Biochemist: Which surface does this antibody Fv cover on its target, the RsaL-like HTH domain-containing protein from Rhodocyclales?

The target sequence is: MARKGRAKVCKAITDPQTYRQATGLNQSAFWAPLGVTQSGGSRYESTGRAIPTPVALLLVLRDQGIINDEILEEARRTVDASRG

The starting Fv is: VH: DVQLQESGPSLVKPSQTLSLTCSVTGDSVTSGHWSWIRKFPGNRLEYMGYVLSSGRPSYNPSLKSRISITRDTSKNQYYLDLNSVTTEDTATYYCANLYLGYWGQGTLVTVSA VL: DIVLTQSPATLSVTPGNSVSLSCRASQSVGSGVHWYQQKSHESPRLLIKAASILESGIPSRFSGSGSGTDFTLSINSVETEDFGMYFCQQSRKSPLTFGGGTKLEIK

The predicted pose of the binder on its target:
Amino acid sequence: MARKGRAKVCKAITDPQTYRQATGLNQSAFWAPLGVTQSGGSRYESTGRAIPTPVALLLVLRDQGIINDEILEEARRTVDASRG
Amino acid sequence: DVQLQESGPSLVKPSQTLSLTCSVTGDSVTSGHWSWIRKFPGNRLEYMGYVLSSGRPSYNPSLKSRISITRDTSKNQYYLDLNSVTTEDTATYYCANLYLGYWGQGTLVTVSA
Amino acid sequence: DIVLTQSPATLSVTPGNSVSLSCRASQSVGSGVHWYQQKSHESPRLLIKAASILESGIPSRFSGSGSGTDFTLSINSVETEDFGMYFCQQSRKSPLTFGGGTKLEIK
Repeated sequence: MARKGRAKVCKAITDPQTYRQATGLNQSAFWAPLGVTQSGGSRYESTGRAIPTPVALLLVLRDQGIINDEILEEARRTVDASRG
Repeated sequence: DVQLQESGPSLVKPSQTLSLTCSVTGDSVTSGHWSWIRKFPGNRLEYMGYVLSSGRPSYNPSLKSRISITRDTSKNQYYLDLNSVTTEDTATYYCANLYLGYWGQGTLVTVSA
Repeated sequence: DIVLTQSPATLSVTPGNSVSLSCRASQSVGSGVHWYQQKSHESPRLLIKAASILESGIPSRFSGSGSGTDFTLSINSVETEDFGMYFCQQSRKSPLTFGGGTKLEIK
């Protein structure tokens, strides 16, 4: 079997600020659906702060259109119901 | 194997409600999102809406309050109701799971007096 | 709503030649564009998801590229079975929308 190419790099992870600015969304609108506060998102957009793996997975899935903010809001309702 | 099959009338009169059923085999209608899509004469595709895994619907705003998408988990089916149809609603209607890439065969519904 | 504009509307090609089909989004959709083929009297068939991921069972002559607003489906060495309609679709933002399609036909 020929070796598959390396996994595609996701710009939402490697340069989240530029990625977000291209969407036209402010930090609150971009990060809140992922469960990240505005200040947390701001820190991920600055240099030197690594994005935690759970958030990075969501960024990839959203970038790929597998999930979107409507689907994330529905998942949020289940999270809230599960935590009482 | 996941299979989707549309069923319902092929002819509906203007002002009536178009009602279609999608029967799903090989997967549960509670797993994922299950869509209705239509193809107009001239090959234009329109996303109509889906039922979410929770059972809550999401609709294309272009269909406003005319559309209802529901499900019956005991029959493993989901449904489309489109109210107050006109001849402009003549199309081939598909049920689909877009995430998995599965589509029904499609059913032509003609709206004619 | 995000408008997807496909060009050209019709593309005539001699089998064996390569083609590229364009899909442009009215605003950024990240990599959330998917490509479908639809032949006469058939249901749409998913070819490429997330701009560049080839769906299982689809021949390797199909490939996709792009991100943000500009997307391309490429068919290397077109075969006679490839003629038909091609649609792009975005799922990054609700409501989901389709492009107007490109008809690939024999020259």

Structural biologist: The light chain covers R62 to G65, where a helix runs into a loop, and the heavy chain covers I66 and the next helix around E70, I71 and E74. Target residues have no prefix, antibody residues take H: or L:, and numbering is sequential along each chain. The structures and the effects of all mutations are computed, not measured.

Biochemist: What does H:H33N/L:S31T do, in CDR-H1 and CDR-L1?

Structural biologist: Predicted affinity holds level, so the start remains the baseline. Asparagine largely gives up the histidine's packing on I71, while threonine preserves the serine's hydrogen bonds to D63.

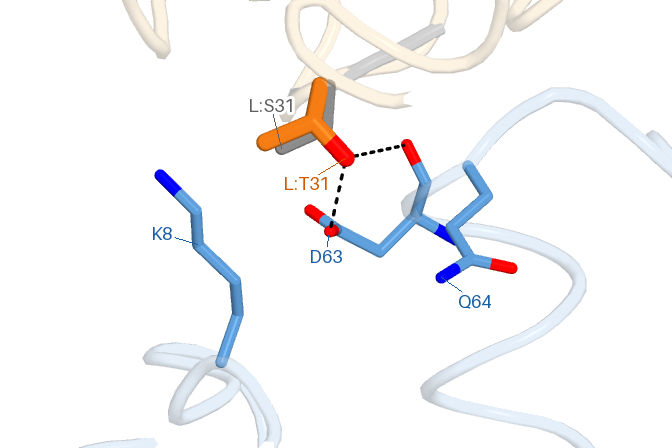
L:S31T near K8, D63 and Q64, with the old side chain gray, the new one orange and target residues blue. Throughout, dashed lines are the polar contacts of just the one model drawn; the text follows the consensus of the predictions, so the two can differ.

Biochemist: And L:R92F/L:P95N, in CDR-L3?

Structural biologist: This candidate is a better predicted binder and becomes the baseline. The arginine sat near the like-charged R62; phenylalanine removes that repulsion and packs against T23, R62 and D63, although L:S94 loses its bond to E70. Position 95 makes no lasting contact either way, so the phenylalanine is the likelier cause, but it isn't tested alone.

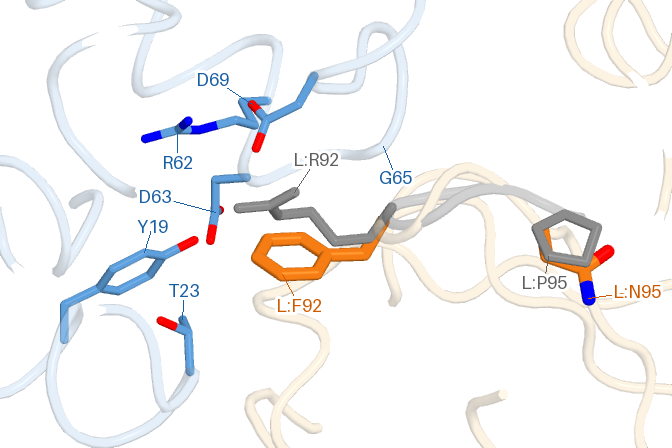
L:R92F/L:P95N with Y19, T23, R62 and D63.

Biochemist: How about L:K93R next door?

Structural biologist: Predicted affinity rises, and the mutation is kept. Lysine only grazed the target, whereas arginine, with its longer reach, lies against L25. New hydrogen bonds from L:S28 to the A22 backbone and from L:S94 to D69 suggest both loops settle more closely.

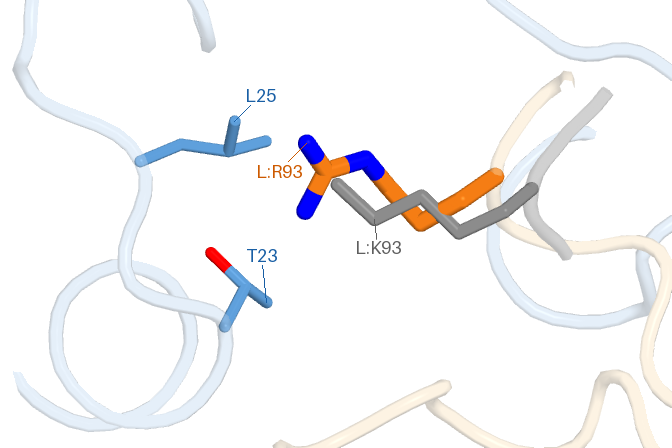
L:K93R beside T23 and L25.

Biochemist: What about H:Y50N, in CDR-H2?

Structural biologist: It is expected to enhance affinity and joins the baseline. The tyrosine was hydrogen-bonded to N68; asparagine bonds to E70 instead. H:Y99 takes over N68 and H:L52 packs on E70, so the smaller residue may let its neighbors fit better.

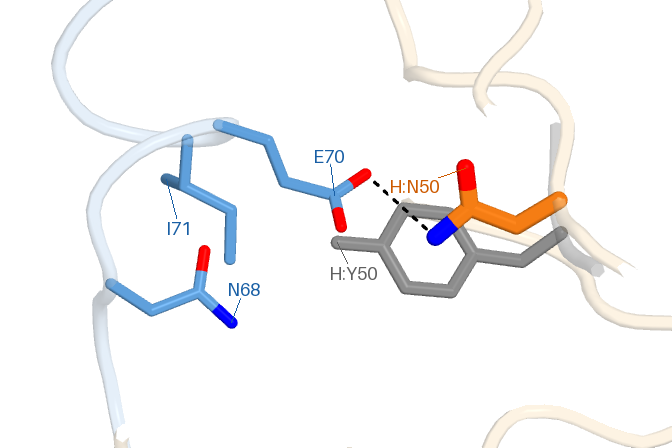
H:Y50N with N68, E70 and I71.

Biochemist: What happens with L:S28Y/L:G32L, in CDR-L1?

Structural biologist: It scores far below the baseline, and no reliable binding pose emerges. The original residues made backbone hydrogen bonds to A22 and D63, respectively. Added bulk could prevent that close approach, though either mutation might be responsible.

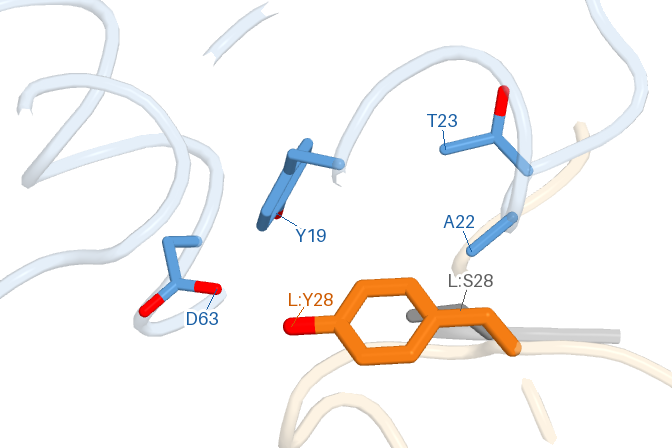
L:S28Y near Y19, A22, T23 and D63.

Biochemist: And L:S91G, in CDR-L3?

Structural biologist: Predicted affinity falls. Serine packs on G65 and hydrogen-bonds to its backbone, while glycine hardly reaches it. L:H34 picks up a bond to G65, apparently without compensating.

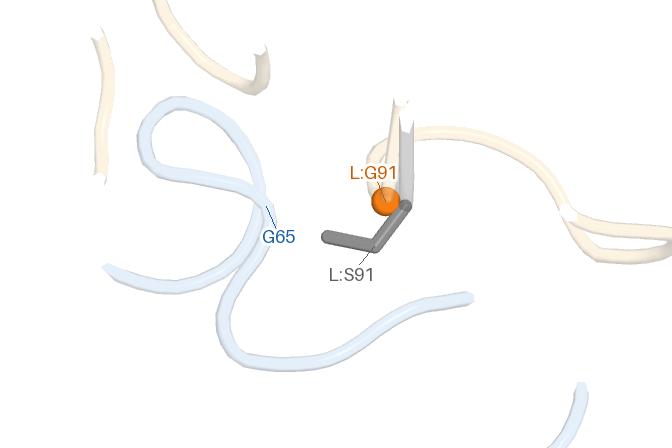
L:S91G beside G65.

Biochemist: What does L:G32F do?

Structural biologist: It is a much poorer predicted binder, with no dependable pose. Glycine meets D63 backbone to backbone, probably leaving no room for a ring.

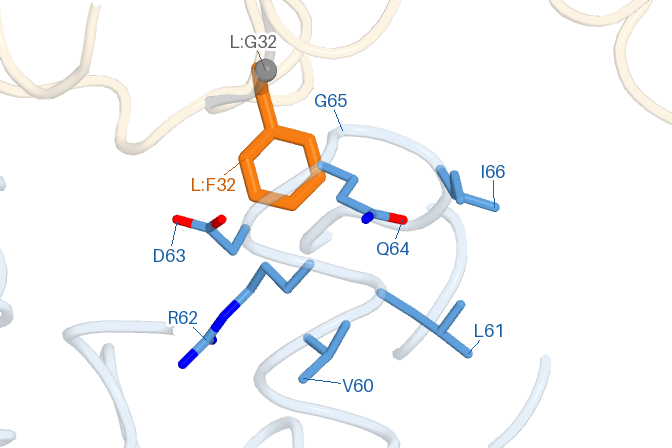
L:G32F laid onto the baseline's pose, beside target residues V60 to I66.

Biochemist: And L:G30L, in the same loop?

Structural biologist: Predicted affinity drops sharply. Glycine only skimmed Y19 and D63. Leucine packs on Y19 and T23, but L:S28 loses its hold on A22 and T23, so the new side chain seems to wedge the loop away.

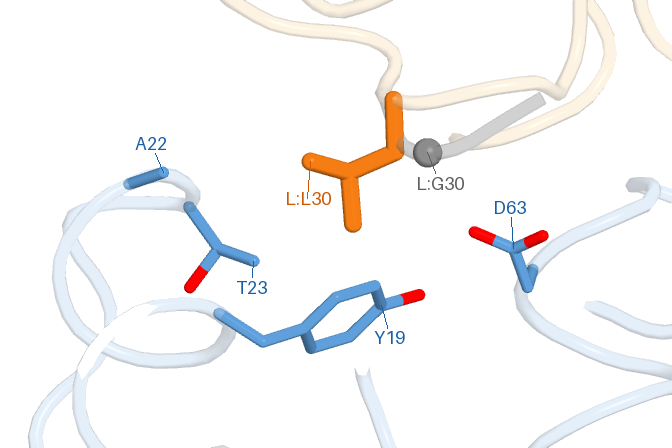
L:G30L among Y19, A22, T23 and D63.

Biochemist: How does L:V29T/L:S91A fare?

Structural biologist: It scores below the baseline. Position 29 stays marginal to D63. Alanine still packs on G65 but has no hydroxyl to bond with it, and the backbone bond to N68 goes too. That fits the glycine result, although the threonine may contribute.

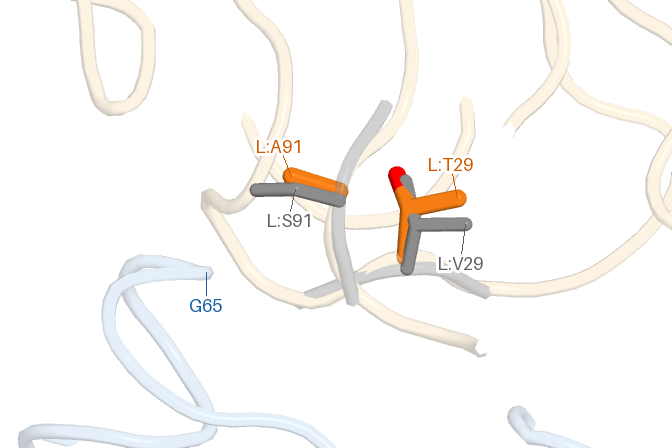
L:V29T/L:S91A, with target G65.

Biochemist: What about H:R56L/L:V29F?

Structural biologist: The pair is expected to reduce affinity. Leucine keeps the packing on R77 but gives up the salt bridge to E74. Phenylalanine, like valine, scarcely meets D63, yet L:F92 loses Y19 and L:S94 loses D69. Either mutation could be the cause.

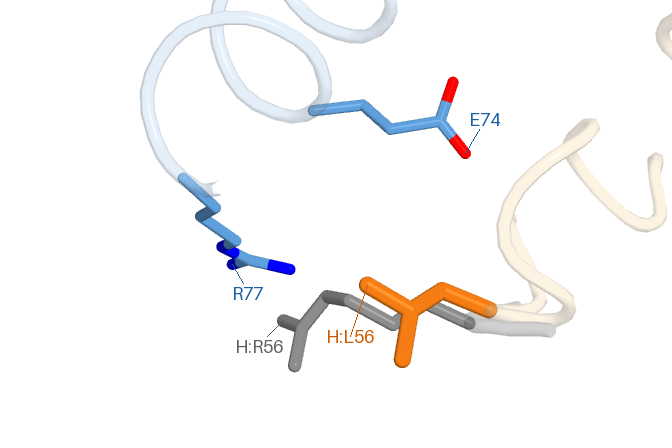
H:R56L beside E74 and R77.

Biochemist: And H:N50Y/L:R93S?

Structural biologist: Predicted affinity falls steeply. The restored tyrosine makes no bond to E70, and H:Y99 lets go of N68 and I71. Serine loses the arginine's packing on L25 and its bond to the T23 backbone. Both earlier gains are removed together, so their shares are unclear.

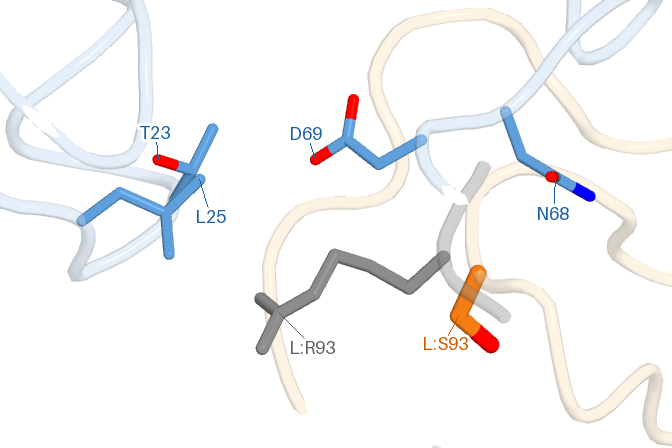
L:R93S with T23, L25, N68 and D69.

Biochemist: What does H:R56W do?

Structural biologist: It scores about even with the baseline, which keeps its arginine. Tryptophan packs on R77 and forfeits the E74 salt bridge. Arginine's attraction to E74 may be offset by repulsion from R77, making that bridge dispensable.

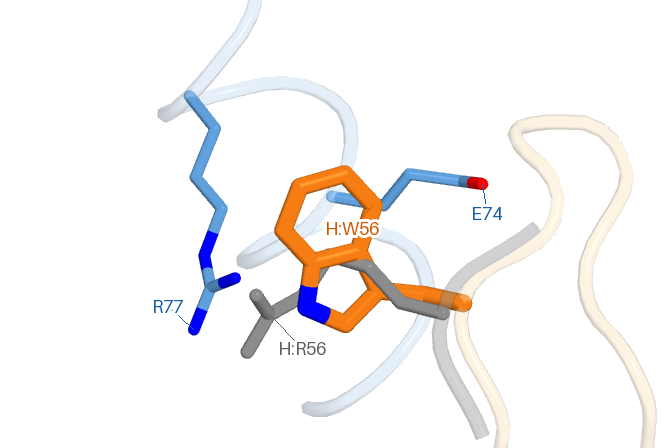
H:R56W beside E74 and R77.

Biochemist: How about H:H33Y/H:Y99L, in CDR-H1 and CDR-H3?

Structural biologist: Predicted affinity is essentially unchanged, so neither is adopted. The new tyrosine packs on I71 as histidine did. Leucine retains I66 but loses I71 and the bond to N68, at no evident net cost.

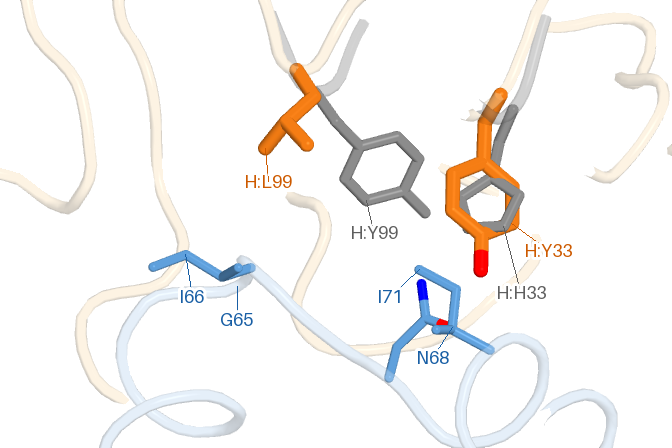
H:H33Y/H:Y99L with G65, I66, N68 and I71.

Biochemist: And L:S28V/L:S94T?

Structural biologist: This candidate is a poorer predicted binder. Valine still touches A22 but loses the backbone bond, and threonine stays on E70 but loses the bonds to D69. Both side chains branch near the backbone, which may disturb the fit, but their effects can't be separated.

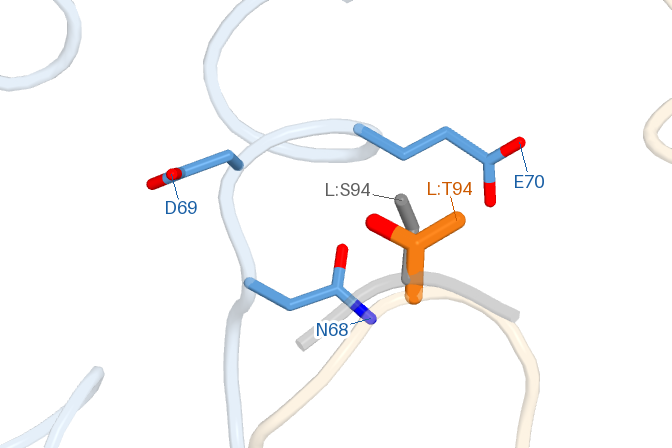
L:S94T near N68, D69 and E70.

Biochemist: What happens with L:R93F?

Structural biologist: It scores level with the baseline, so arginine stays. The ring packs on T23 and L25, and L:Q27 takes over the bond to the T23 backbone, while bonds to N68 and D69 are lost. Reaching L25 seems to matter more than charge.

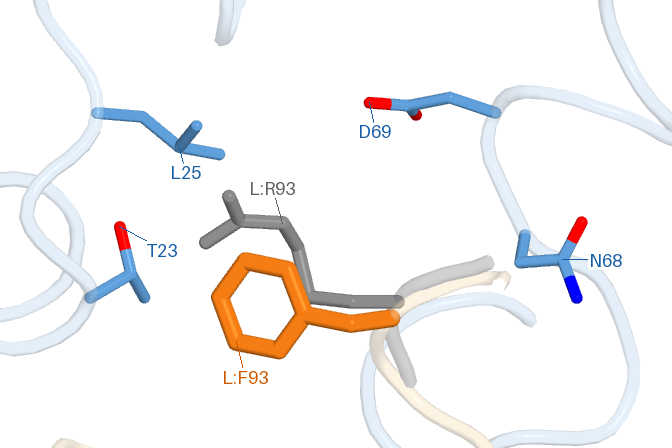
L:R93F with T23, L25, N68 and D69.

Biochemist: And H:Y99I?

Structural biologist: Predicted affinity hardly moves, and the baseline stands. Isoleucine just brushes I66, giving up the tyrosine's packing and its bond to N68. The contacts don't explain why that costs so little.

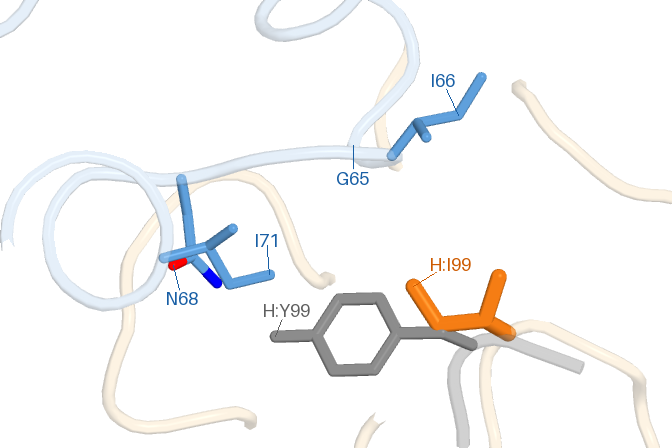
H:Y99I with G65, I66, N68 and I71.

Biochemist: What about L:S91E?

Structural biologist: It is expected to reduce affinity greatly. Glutamate packs on G65 but loses the serine's hydrogen bonds, and neighbors lose theirs to N68 and D69. A carboxylate can't donate a hydrogen bond as a hydroxyl does, and its size and charge probably suit this tight spot badly.

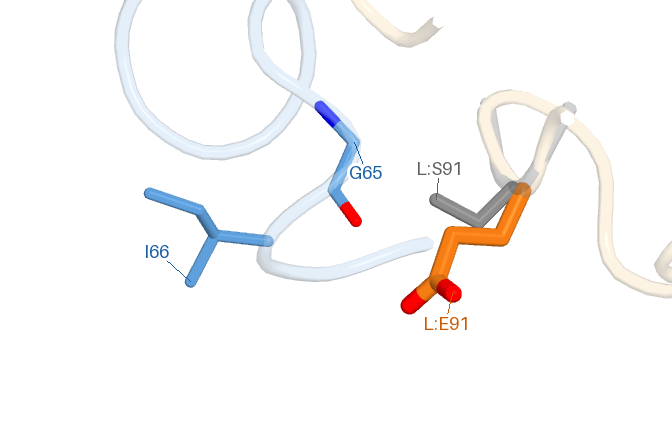
L:S91E beside G65 and I66.

Biochemist: And L:S31N?

Structural biologist: It is a comparable predicted binder, so serine stays. Asparagine preserves the bonds to D63 and adds one to K8, without apparent benefit.

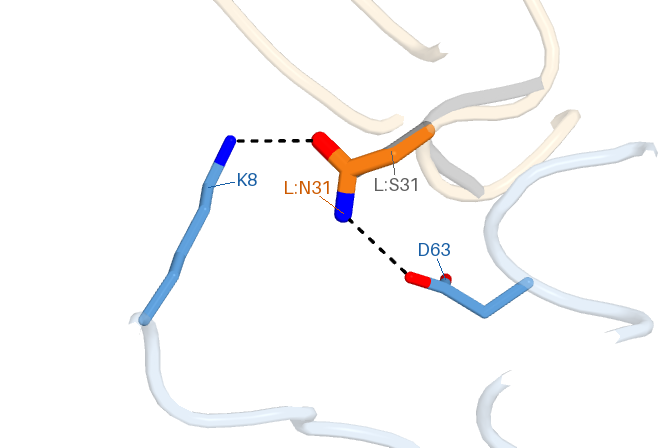
L:S31N with K8 and D63.

Biochemist: Which design is best overall?

Structural biologist: The one carrying H:Y50N/L:R92F/L:K93R/L:P95N. It is a far better predicted binder than the start, with a confidently modelled interface.

Its sequence is: VH: DVQLQESGPSLVKPSQTLSLTCSVTGDSVTSGHWSWIRKFPGNRLEYMGNVLSSGRPSYNPSLKSRISITRDTSKNQYYLDLNSVTTEDTATYYCANLYLGYWGQGTLVTVSA VL: DIVLTQSPATLSVTPGNSVSLSCRASQSVGSGVHWYQQKSHESPRLLIKAASILESGIPSRFSGSGSGTDFTLSINSVETEDFGMYFCQQSFRSNLTFGGGTKLEIK

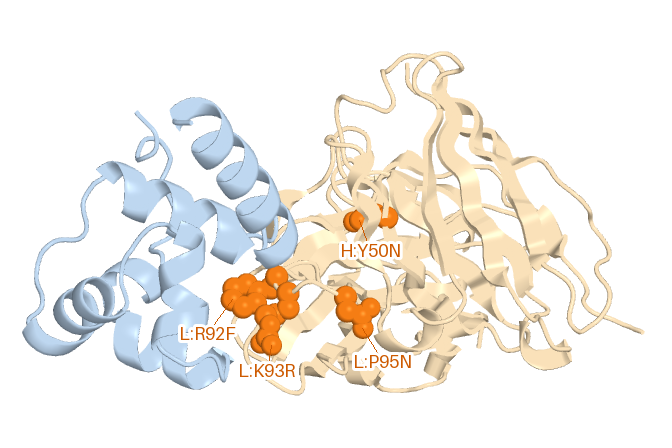
The whole final complex, target pale blue and binder pale orange, with side chains that differ from the start as orange spheres.

Biochemist: So what does this target want from a binder?

Structural biologist: The predictions favor a CDR-L1 lying close against A22 and D63, with glycines at L:30 and L:32 and a small polar residue at L:31. In CDR-L3 they favor serine at L:91 for the G65 backbone, an uncharged ring at L:92 against Y19, T23 and R62, and arginine or phenylalanine at L:93 to reach L25. Serines at L:28 and L:94 look worth keeping, though they change only in paired mutations. On the heavy chain, asparagine at H:50 suits E70, while H:33, H:56 and H:99 tolerate some variety. The things to avoid are bulk at the CDR-L1 glycines, losing the hydroxyl or adding an acid at L:91, and probably a positive charge facing R62.